# Nanobody substitutions against a ParE-like toxin

The target is a type II bacterial toxin-antitoxin system ParE-like toxin domain-containing protein from Candidatus Kuenenbacteria.

Target sequence: MYEIKFRKSVKKDFKRLDSGAREMIVGEILPALSLNPRQGEKFRTKKISLWKFGFSFNGVEYRIIYDIYEQELVILVIMIGSRENFYRKLNLRLR

Starting nanobody, numbered sequentially along its chain: EVQLVESGGGVVQPGGSLRLSCAASGFTISRYVMYWYRQAAGIERELIASIAVGGPPFYVDSVKGRFTISRDNSENTMYLQMNSLRAEDTGLYYCAARKRRENLSRSGGPIDYWGQGTLVTVSS

Co-folded model of the target and the binder:
């Protein structure tokens, strides 16, 4: 089972979420990723590979961006948000 | 008949401890994600802790390190141990249950069951 850790900036992401989406993330999605982090999709940014997991709530698509530290058994959550402008926001966060 | 019944609320001084229980009947909690919510007077209910089916618990920052959620599937009961209580912890505490979804890519659904709440008052 992987330990879930959050970048400091994710705190604001949680506060912006719809309450139902937040409940789904903390009650179902993050626990499932803790058991099997490869349920998401691997993708590349400019210089690094990361993972994304998408889900829908009330017709809105959300994405969770995370990294997997296999030796430490850690998942680091980097960003959570709706699909709109997501990659622009992710690029800013990764700078 | 499905019920969630909270108990263990009361009046306590700052720095004190309480243990809340959430007893379920009419369904088995082992297949459910269980939640604790808190509602202060005049404010919308807020999620404070959750415990997944087969996964780690989650806590909001304001209670992390002070509160511990747990479940006992054999007693069909969830617990919230509250330590180092503060005045801002005063409120009505609800438990809630949502059946775990098999396909996480699907749209989420509402809470299936709510409890009636138990009152916690922290005052000097």
């Amino acid at each position: 089972m992987y330990e879930i850790k959050f970048r400091k900036s994710v705190k604001k992401d949680f506060k912006r979420l719809d309450s139902g989406a937040r409940e789904m993330i903390v009650g179902e999605i993050l626990p499932a990723l803790s058991l099997n982090p490869r349920q998401g999709e691997k993708f590349r940014t400019k210089k690094i590979s990361l993972w994304k997991f998408g889900f829908s709530f009330n017709g809105v698509e959300y994405r969770i961006i995370y990294d997997i530290y296999e030796q430490e058994l850690v998942i680091l959550v980097i960003m959570i948000g709706s699909r709109e402008n997501f990659y622009r926001k992710l690029n800013l966060r990764l700078r | 008949e499905v019920q969630l019944v909270e108990s263990g609320g009361g009046v306590v001084q700052p720095g004190g401890s309480l243990r809340l229980s959430c007893a379920a009947s009419g369904f088995t909690i082992s297949r459910y994600v269980m939640y604790w919510y808190r509602q202060a007077a005049g404010i919308e209910r807020e999620l404070i802790a959750s415990i997944a089916v087969g996964g780690p618990p989650f806590y909001v920052d304001s209670v992390k390190g002070r509160f511990t959620i747990s479940r006992d599937n054999s007693e069909n009961t969830m617990y919230l141990q509250m330590n180092s209580l503060r005045a801002e912890d005063t409120g009505l505490y609800y438990c809630a249950a949502r059946k775990r979804r098999e396909n996480l890519s699907r749209s989420g659904g509402p809470i299936d069951y709510w409890g009636q709440g138990t009152l916690v008052t922290v005052s000097s």

Every structure and effect on binding here is computed, not measured, and reflects how a structure prediction rates the interface.

## Step 1. Position 50

What does asparagine in place of Ser50 do in the binder's CDR2?

Prediction: It is expected to reduce affinity. Serine only grazes target Val26 and Gly27, and with asparagine the binder cannot be placed reliably. The starting design remains the template, the best design so far on which each step builds.

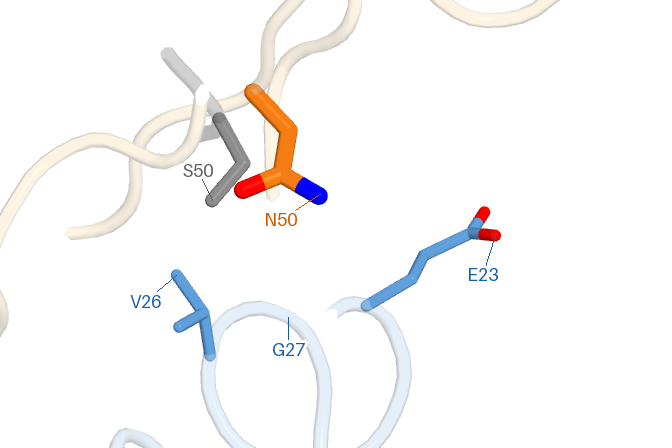
Asparagine (orange) in place of binder Ser50 (gray), with target Glu23, Val26 and Gly27 (blue). These views use one predicted model apiece and draw its polar contacts as dashes; only those that persist from model to model count as bonds in the text.

## Step 2. Position 50

How does glutamine in place of Ser50 fare?

Prediction: This is also a poorer predicted binder, again without a dependable pose. Both amides are larger than serine, so room beside the target helix may be limited. Ser50 stays.

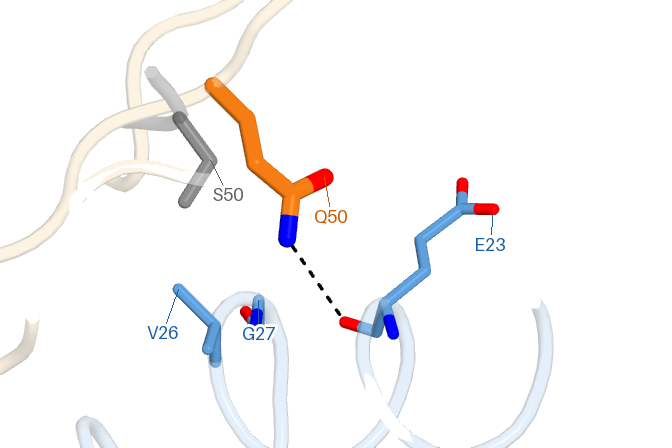
Glutamine in place of binder Ser50, with target Glu23, Val26 and Gly27.

## Step 3. Position 106

What follows from serine in place of Arg106 in CDR3?

Prediction: The variant is a better predicted binder and becomes the template. Either residue merely brushes target Met24 and Ser56, and binder Leu104 loses its packing on target Ile29, so the contacts do not explain the gain.

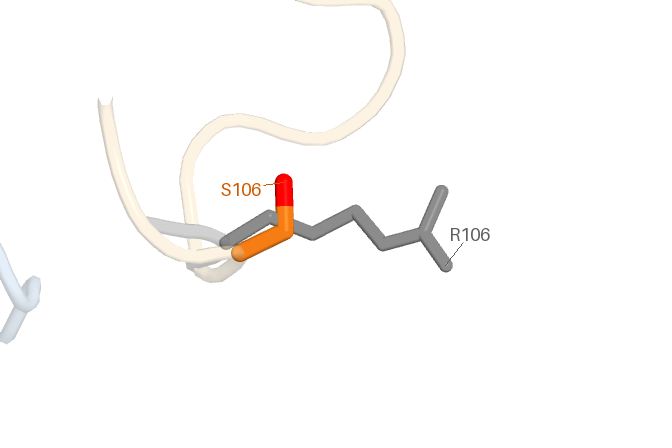
Serine in place of binder Arg106, with no target residue near enough to show.

## Step 4. Position 58

What happens with valine in place of Phe58 in CDR2?

Prediction: Expected affinity falls sharply. Phenylalanine rests against target Val26, whereas the valine variant has no reliable pose. Valine may be too small to fill this hydrophobic contact. The template keeps Phe58.

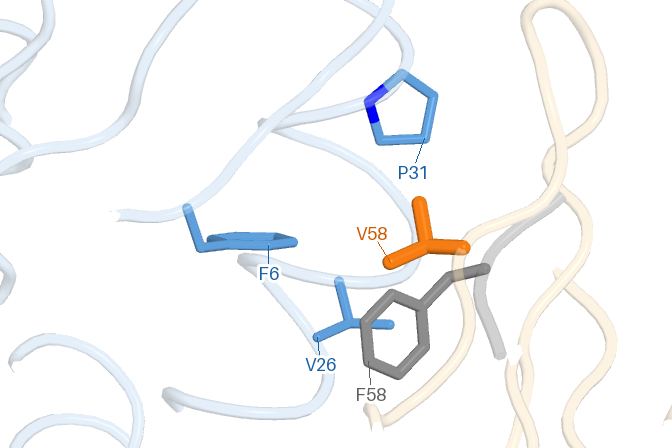
Valine in place of binder Phe58, with target Phe6, Val26 and Pro31.

## Step 5. Position 101

How does serine in place of Arg101 in CDR3 compare?

Prediction: It is expected to enhance affinity and is carried forward. Serine gives up arginine's packing on target Met24, but keeps the backbone hydrogen bond to target Glu28 and adds another through its hydroxyl. A short donor may suit this carboxylate. Binder Ser105 and Ser107 also take over from Gly108 in pairing with the backbone of target Ser56.

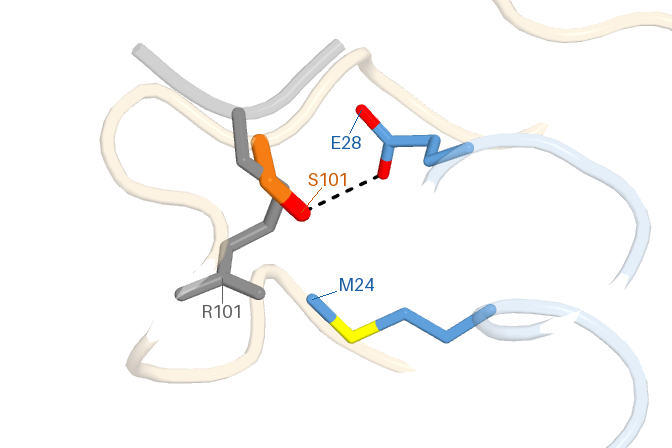
Serine in place of binder Arg101, with target Met24 and Glu28.

## Step 6. Position 58

What does isoleucine in place of Phe58 do in CDR2?

Prediction: Modelled affinity is about the same, and Phe58 stays. The ring touches target Phe6 and Val26, while isoleucine meets target Ile4, Val26 and Pro31. Binder Lys64 also gains a salt bridge to target Glu3. Isoleucine, a carbon larger than valine, may supply just enough hydrophobic bulk.

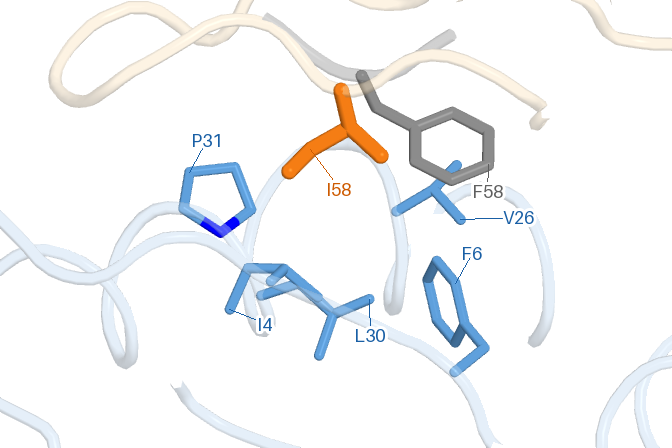
Isoleucine in place of binder Phe58, with target Ile4, Phe6, Val26 and Pro31.

## Step 7. Position 105

What comes of arginine in place of Ser105 in CDR3?

Prediction: This better predicted binder becomes the template. Serine offers only a backbone hydrogen bond with target Ser56. Arginine keeps it and reaches further across the target, lying against Phe53, hydrogen bonding to the Gln39 and Gly54 backbones, and forming a salt bridge with Glu41. The longer side chain probably helps by covering more surface.

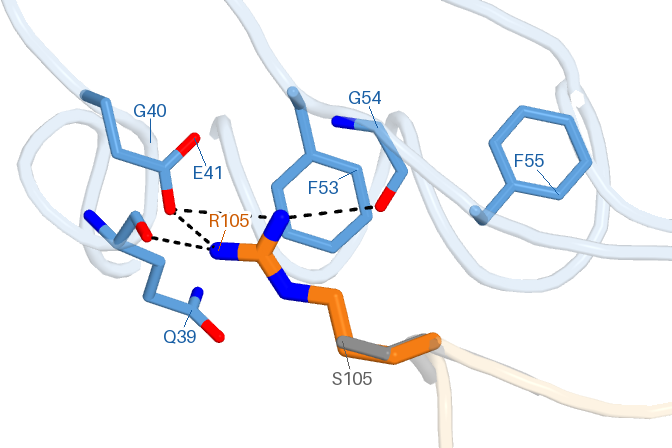
Arginine in place of binder Ser105, with target Gln39, Glu41, Phe53 and Gly54.

## Step 8. Positions 52 and 101

What about leucine in place of Ala52 in CDR2, with asparagine in place of Ser101 in CDR3?

Prediction: The pair is expected to reduce affinity and is dropped. The binder adopts a different pose. Its residue 52 moves from target Pro31 to Glu28 and Ile29, while residue 101 leaves target Met24 and Glu28 for Val26, Gly27 and Pro31. Added bulk may disturb the fit, but neither substitution can be blamed alone.

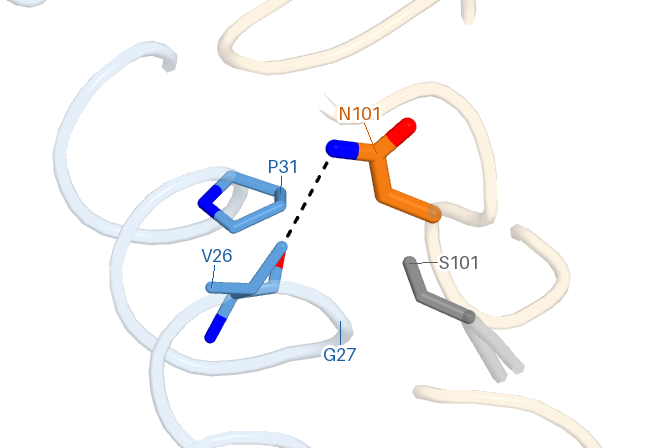
Asparagine in place of binder Ser101, with the old binder overlaid on the new pose beside target Val26, Gly27 and Pro31.

## Step 9. Positions 104 and 106

How do phenylalanine in place of Leu104 and arginine in place of Ser106 fare in CDR3?

Prediction: They make a much poorer predicted binder, so the template stands. Leucine touches target Glu28, and phenylalanine adds target Met24, Ile29, Ala32 and Phe53. However, binder Arg105 loses target Gln39 and Phe53, suggesting competition for space. Residue 106 still only skims target Ser56, but arginine was the less favored choice in step 3, so both substitutions may contribute.

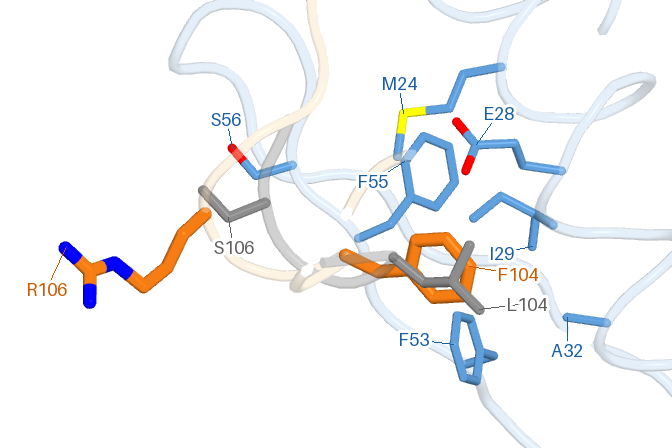
Phenylalanine in place of binder Leu104 and arginine in place of Ser106, with target Met24, Glu28, Ile29, Phe53 and Ser56.

## Step 10. Positions 56 and 101

What happens with leucine in place of Pro56 in CDR2 and arginine in place of Ser101 in CDR3?

Prediction: Expected affinity drops steeply, and neither is kept. Leucine retains proline's contact with target Pro31 but loses Met1 and Ser34. Arginine removes the hydroxyl bond to target Glu28, and binder Ser107 loses its backbone pairing with target Ser56 and Asn58. Reversing step 5 plausibly accounts for part of the loss.

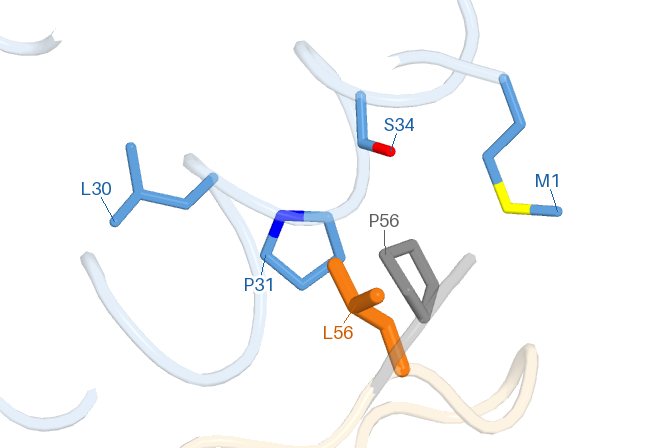
Leucine in place of binder Pro56, with target Met1, Pro31 and Ser34.

## Step 11. Positions 56 and 110

What happens with isoleucine in place of Pro56 in CDR2 and glycine in place of Pro110 in CDR3?

Prediction: Together they are expected to enhance affinity, and both enter the template. Isoleucine keeps target Met1 and Pro31 and trades polar Ser34 for hydrophobic Leu35. Glycine grazes target Glu23 where proline had no steady contact, and binder Leu47 now meets target Arg22. Better hydrophobic matching or a freer loop could be responsible, as neither substitution is tested alone.

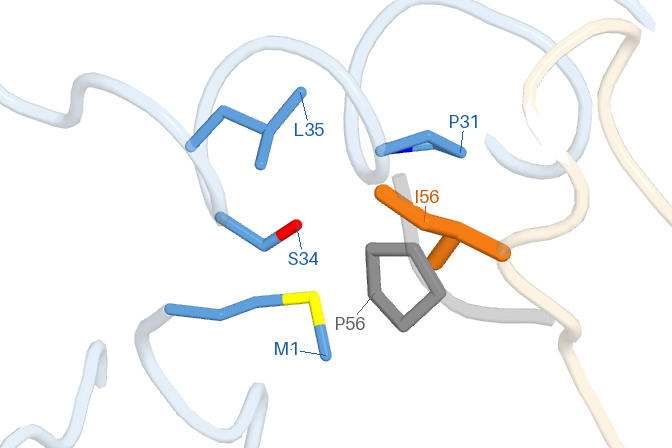
Isoleucine in place of binder Pro56, with target Met1, Pro31, Ser34 and Leu35.

## Step 12. Positions 108 and 111

What do phenylalanine in place of Gly108 and lysine in place of Ile111 do in CDR3?

Prediction: The result is a poorer predicted binder and is set aside. Phenylalanine leans on target Asn58, which glycine only brushes, and lysine adds a salt bridge to the existing packing on target Glu23. Yet binder Leu47 loses target Arg22, and binder Ser101 loses target Met24, which may outweigh the additions.

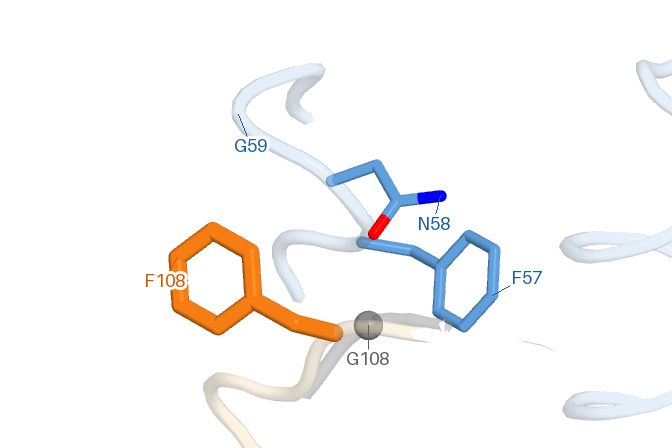
Phenylalanine in place of binder Gly108, with target Phe57, Asn58 and Gly59.

## Step 13. Position 101

How does proline in place of Ser101 in CDR3 compare?

Prediction: It is expected to reduce affinity, so Ser101 stays. Proline touches target Met24 and Glu28 but has neither a backbone NH nor a hydroxyl to donate to Glu28, a likely cause of the loss. The salt bridge to that glutamate also shifts from binder Arg98 to Arg100.

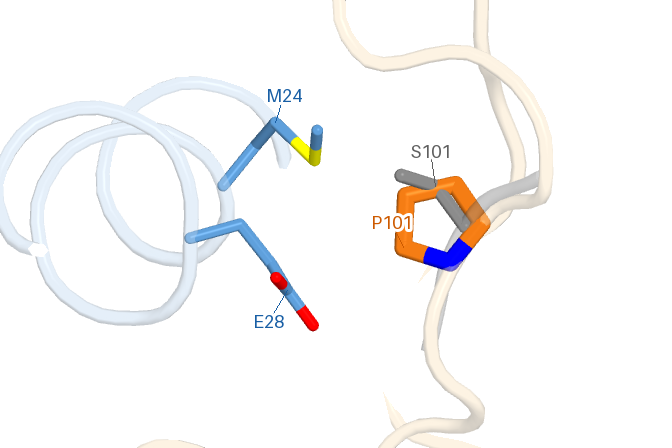
Proline in place of binder Ser101, with target Met24 and Glu28.

## Step 14. Position 98

What follows from lysine in place of Arg98 in CDR3?

Prediction: Expected affinity hardly changes, and Arg98 stays. Arginine packs against target Met24 and forms a salt bridge with Glu28, while lysine only grazes target Met24 and Phe57. That bridge appears dispensable.

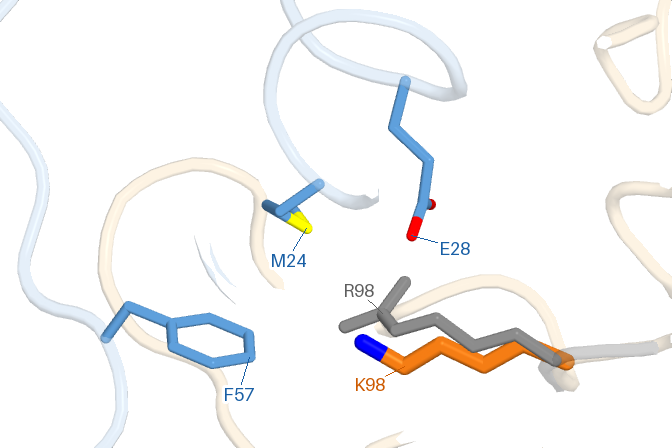
Lysine in place of binder Arg98, with target Met24, Glu28 and Phe57.

## Step 15. Position 103

What about arginine in place of Asn103 in CDR3?

Prediction: It is a comparable predicted binder and is not adopted. Asparagine scarcely reaches target Met24, and arginine finds no lasting partner. Binder Leu104 gains packing on target Ile29, Ala32 and Phe53 without evident benefit.

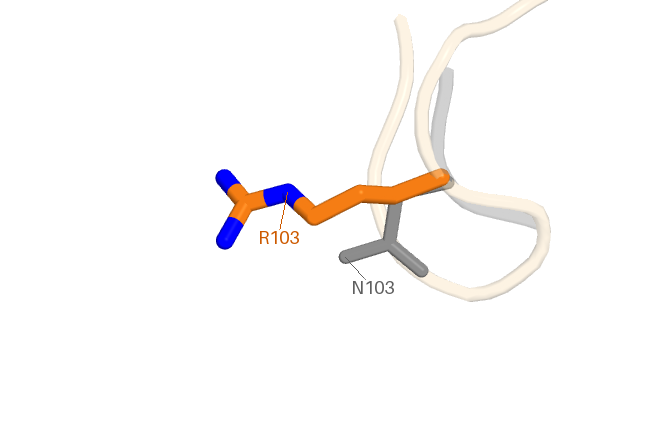
Arginine in place of binder Asn103, with no target residue near enough to show.

## Step 16. Position 108

How does leucine in place of Gly108 fare in CDR3?

Prediction: Modelled affinity stays level, and the template keeps glycine. Leucine turns a glancing contact with target Asn58 into packing, but this polar loop residue may offer little reward for hydrophobic bulk.

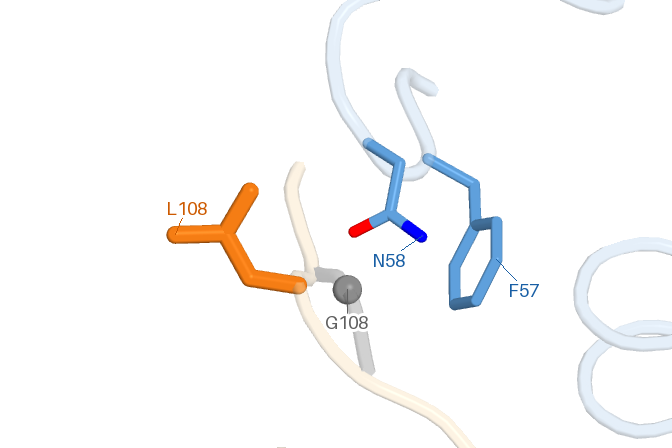
Leucine in place of binder Gly108, with target Phe57 and Asn58.

## Step 17. Position 100

What does lysine in place of Arg100 do in CDR3?

Prediction: No clear change in affinity is expected, and Arg100 stays. Both side chains are positive and only skim target Glu28, so the interface changes little.

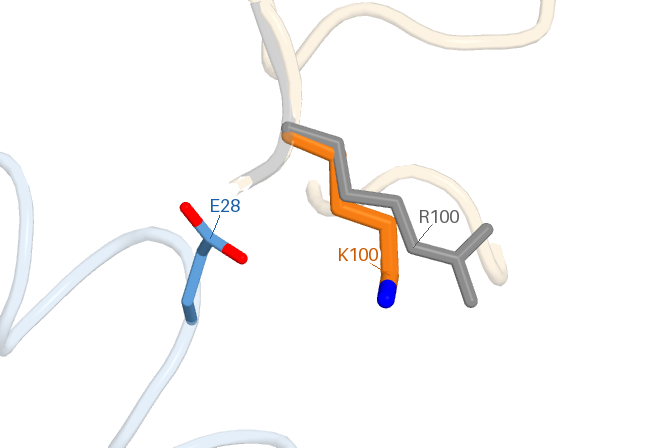
Lysine in place of binder Arg100, with target Glu28.

## Step 18. Position 105

What comes of leucine in place of Arg105 in CDR3?

Prediction: The predicted binding is similar, and Arg105 stays. Leucine loses the hydrogen bonds to target Gln39 and Gly54 but preserves the Phe53 packing and Ser56 backbone pairing. This suggests that the gain in step 7 owes more to covering Phe53 than to charge.

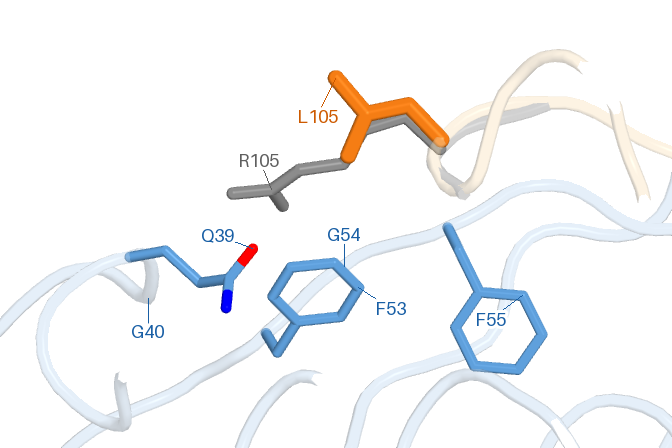
Leucine in place of binder Arg105, with target Gln39, Phe53 and Gly54.

## Step 19. Position 106

How does glutamate in place of Ser106 in CDR3 compare?

Prediction: Expected affinity is essentially unchanged, and Ser106 stays. Both residues just brush target Ser56, so the added charge probably has little to act on.

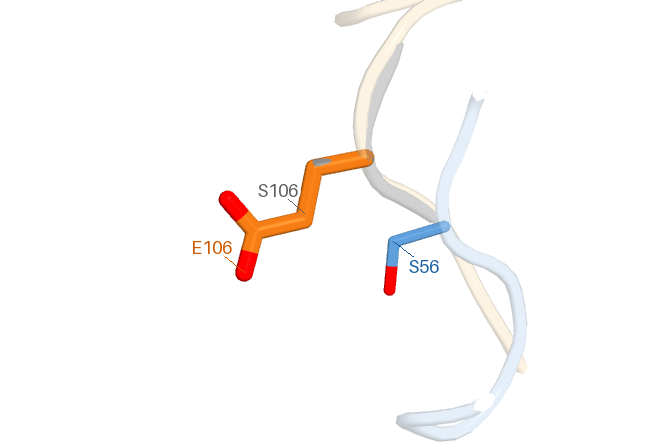
Glutamate in place of binder Ser106, with target Ser56.

## The overall best design

The template from step 11 is a far better predicted binder than the start, differing from it by Ile56, Ser101, Arg105, Ser106 and Gly110.

Final sequence: EVQLVESGGGVVQPGGSLRLSCAASGFTISRYVMYWYRQAAGIERELIASIAVGGIPFYVDSVKGRFTISRDNSENTMYLQMNSLRAEDTGLYYCAARKRSENLRSSGGGIDYWGQGTLVTVSS

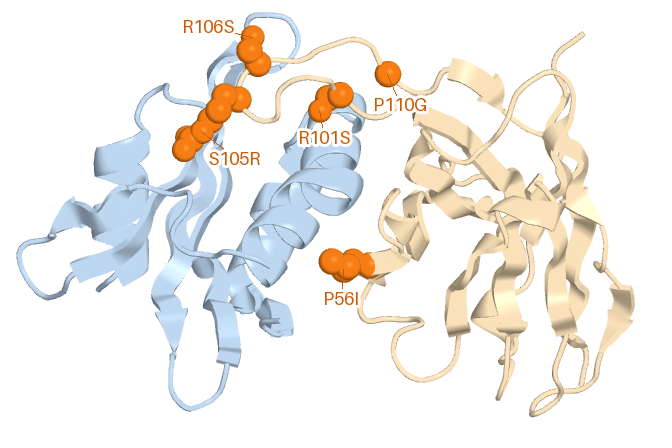
The final complex, with the target pale blue, the binder pale orange and the side chains that differ from the start as orange spheres.

## What this target wants

The predictions favor a binder that covers the target helix from Arg22 to Leu35 while CDR3 pairs with the target backbone at Ser56 and Asn58. Binder Val33, Tyr35 and Tyr37 contact that helix, though none is varied here.

In CDR2, they favor small Ser50, a sizeable hydrophobic residue at 58 (phenylalanine or isoleucine) against target Val26, and Ile56, at least alongside Gly110 in CDR3. Elsewhere in CDR3, they favor serine at 101, donating hydrogen bonds to target Glu28, and arginine or leucine at 105, covering target Phe53. Binder positions 98, 100, 103 and 108 tolerate the single substitutions tried.

The predictions argue against amides at binder position 50, valine at 58, proline or arginine at 101, and arginine at 106. Extra bulk at 52 or 104 is suspect, though tested only in pairs, and any new contact should be weighed against those it displaces.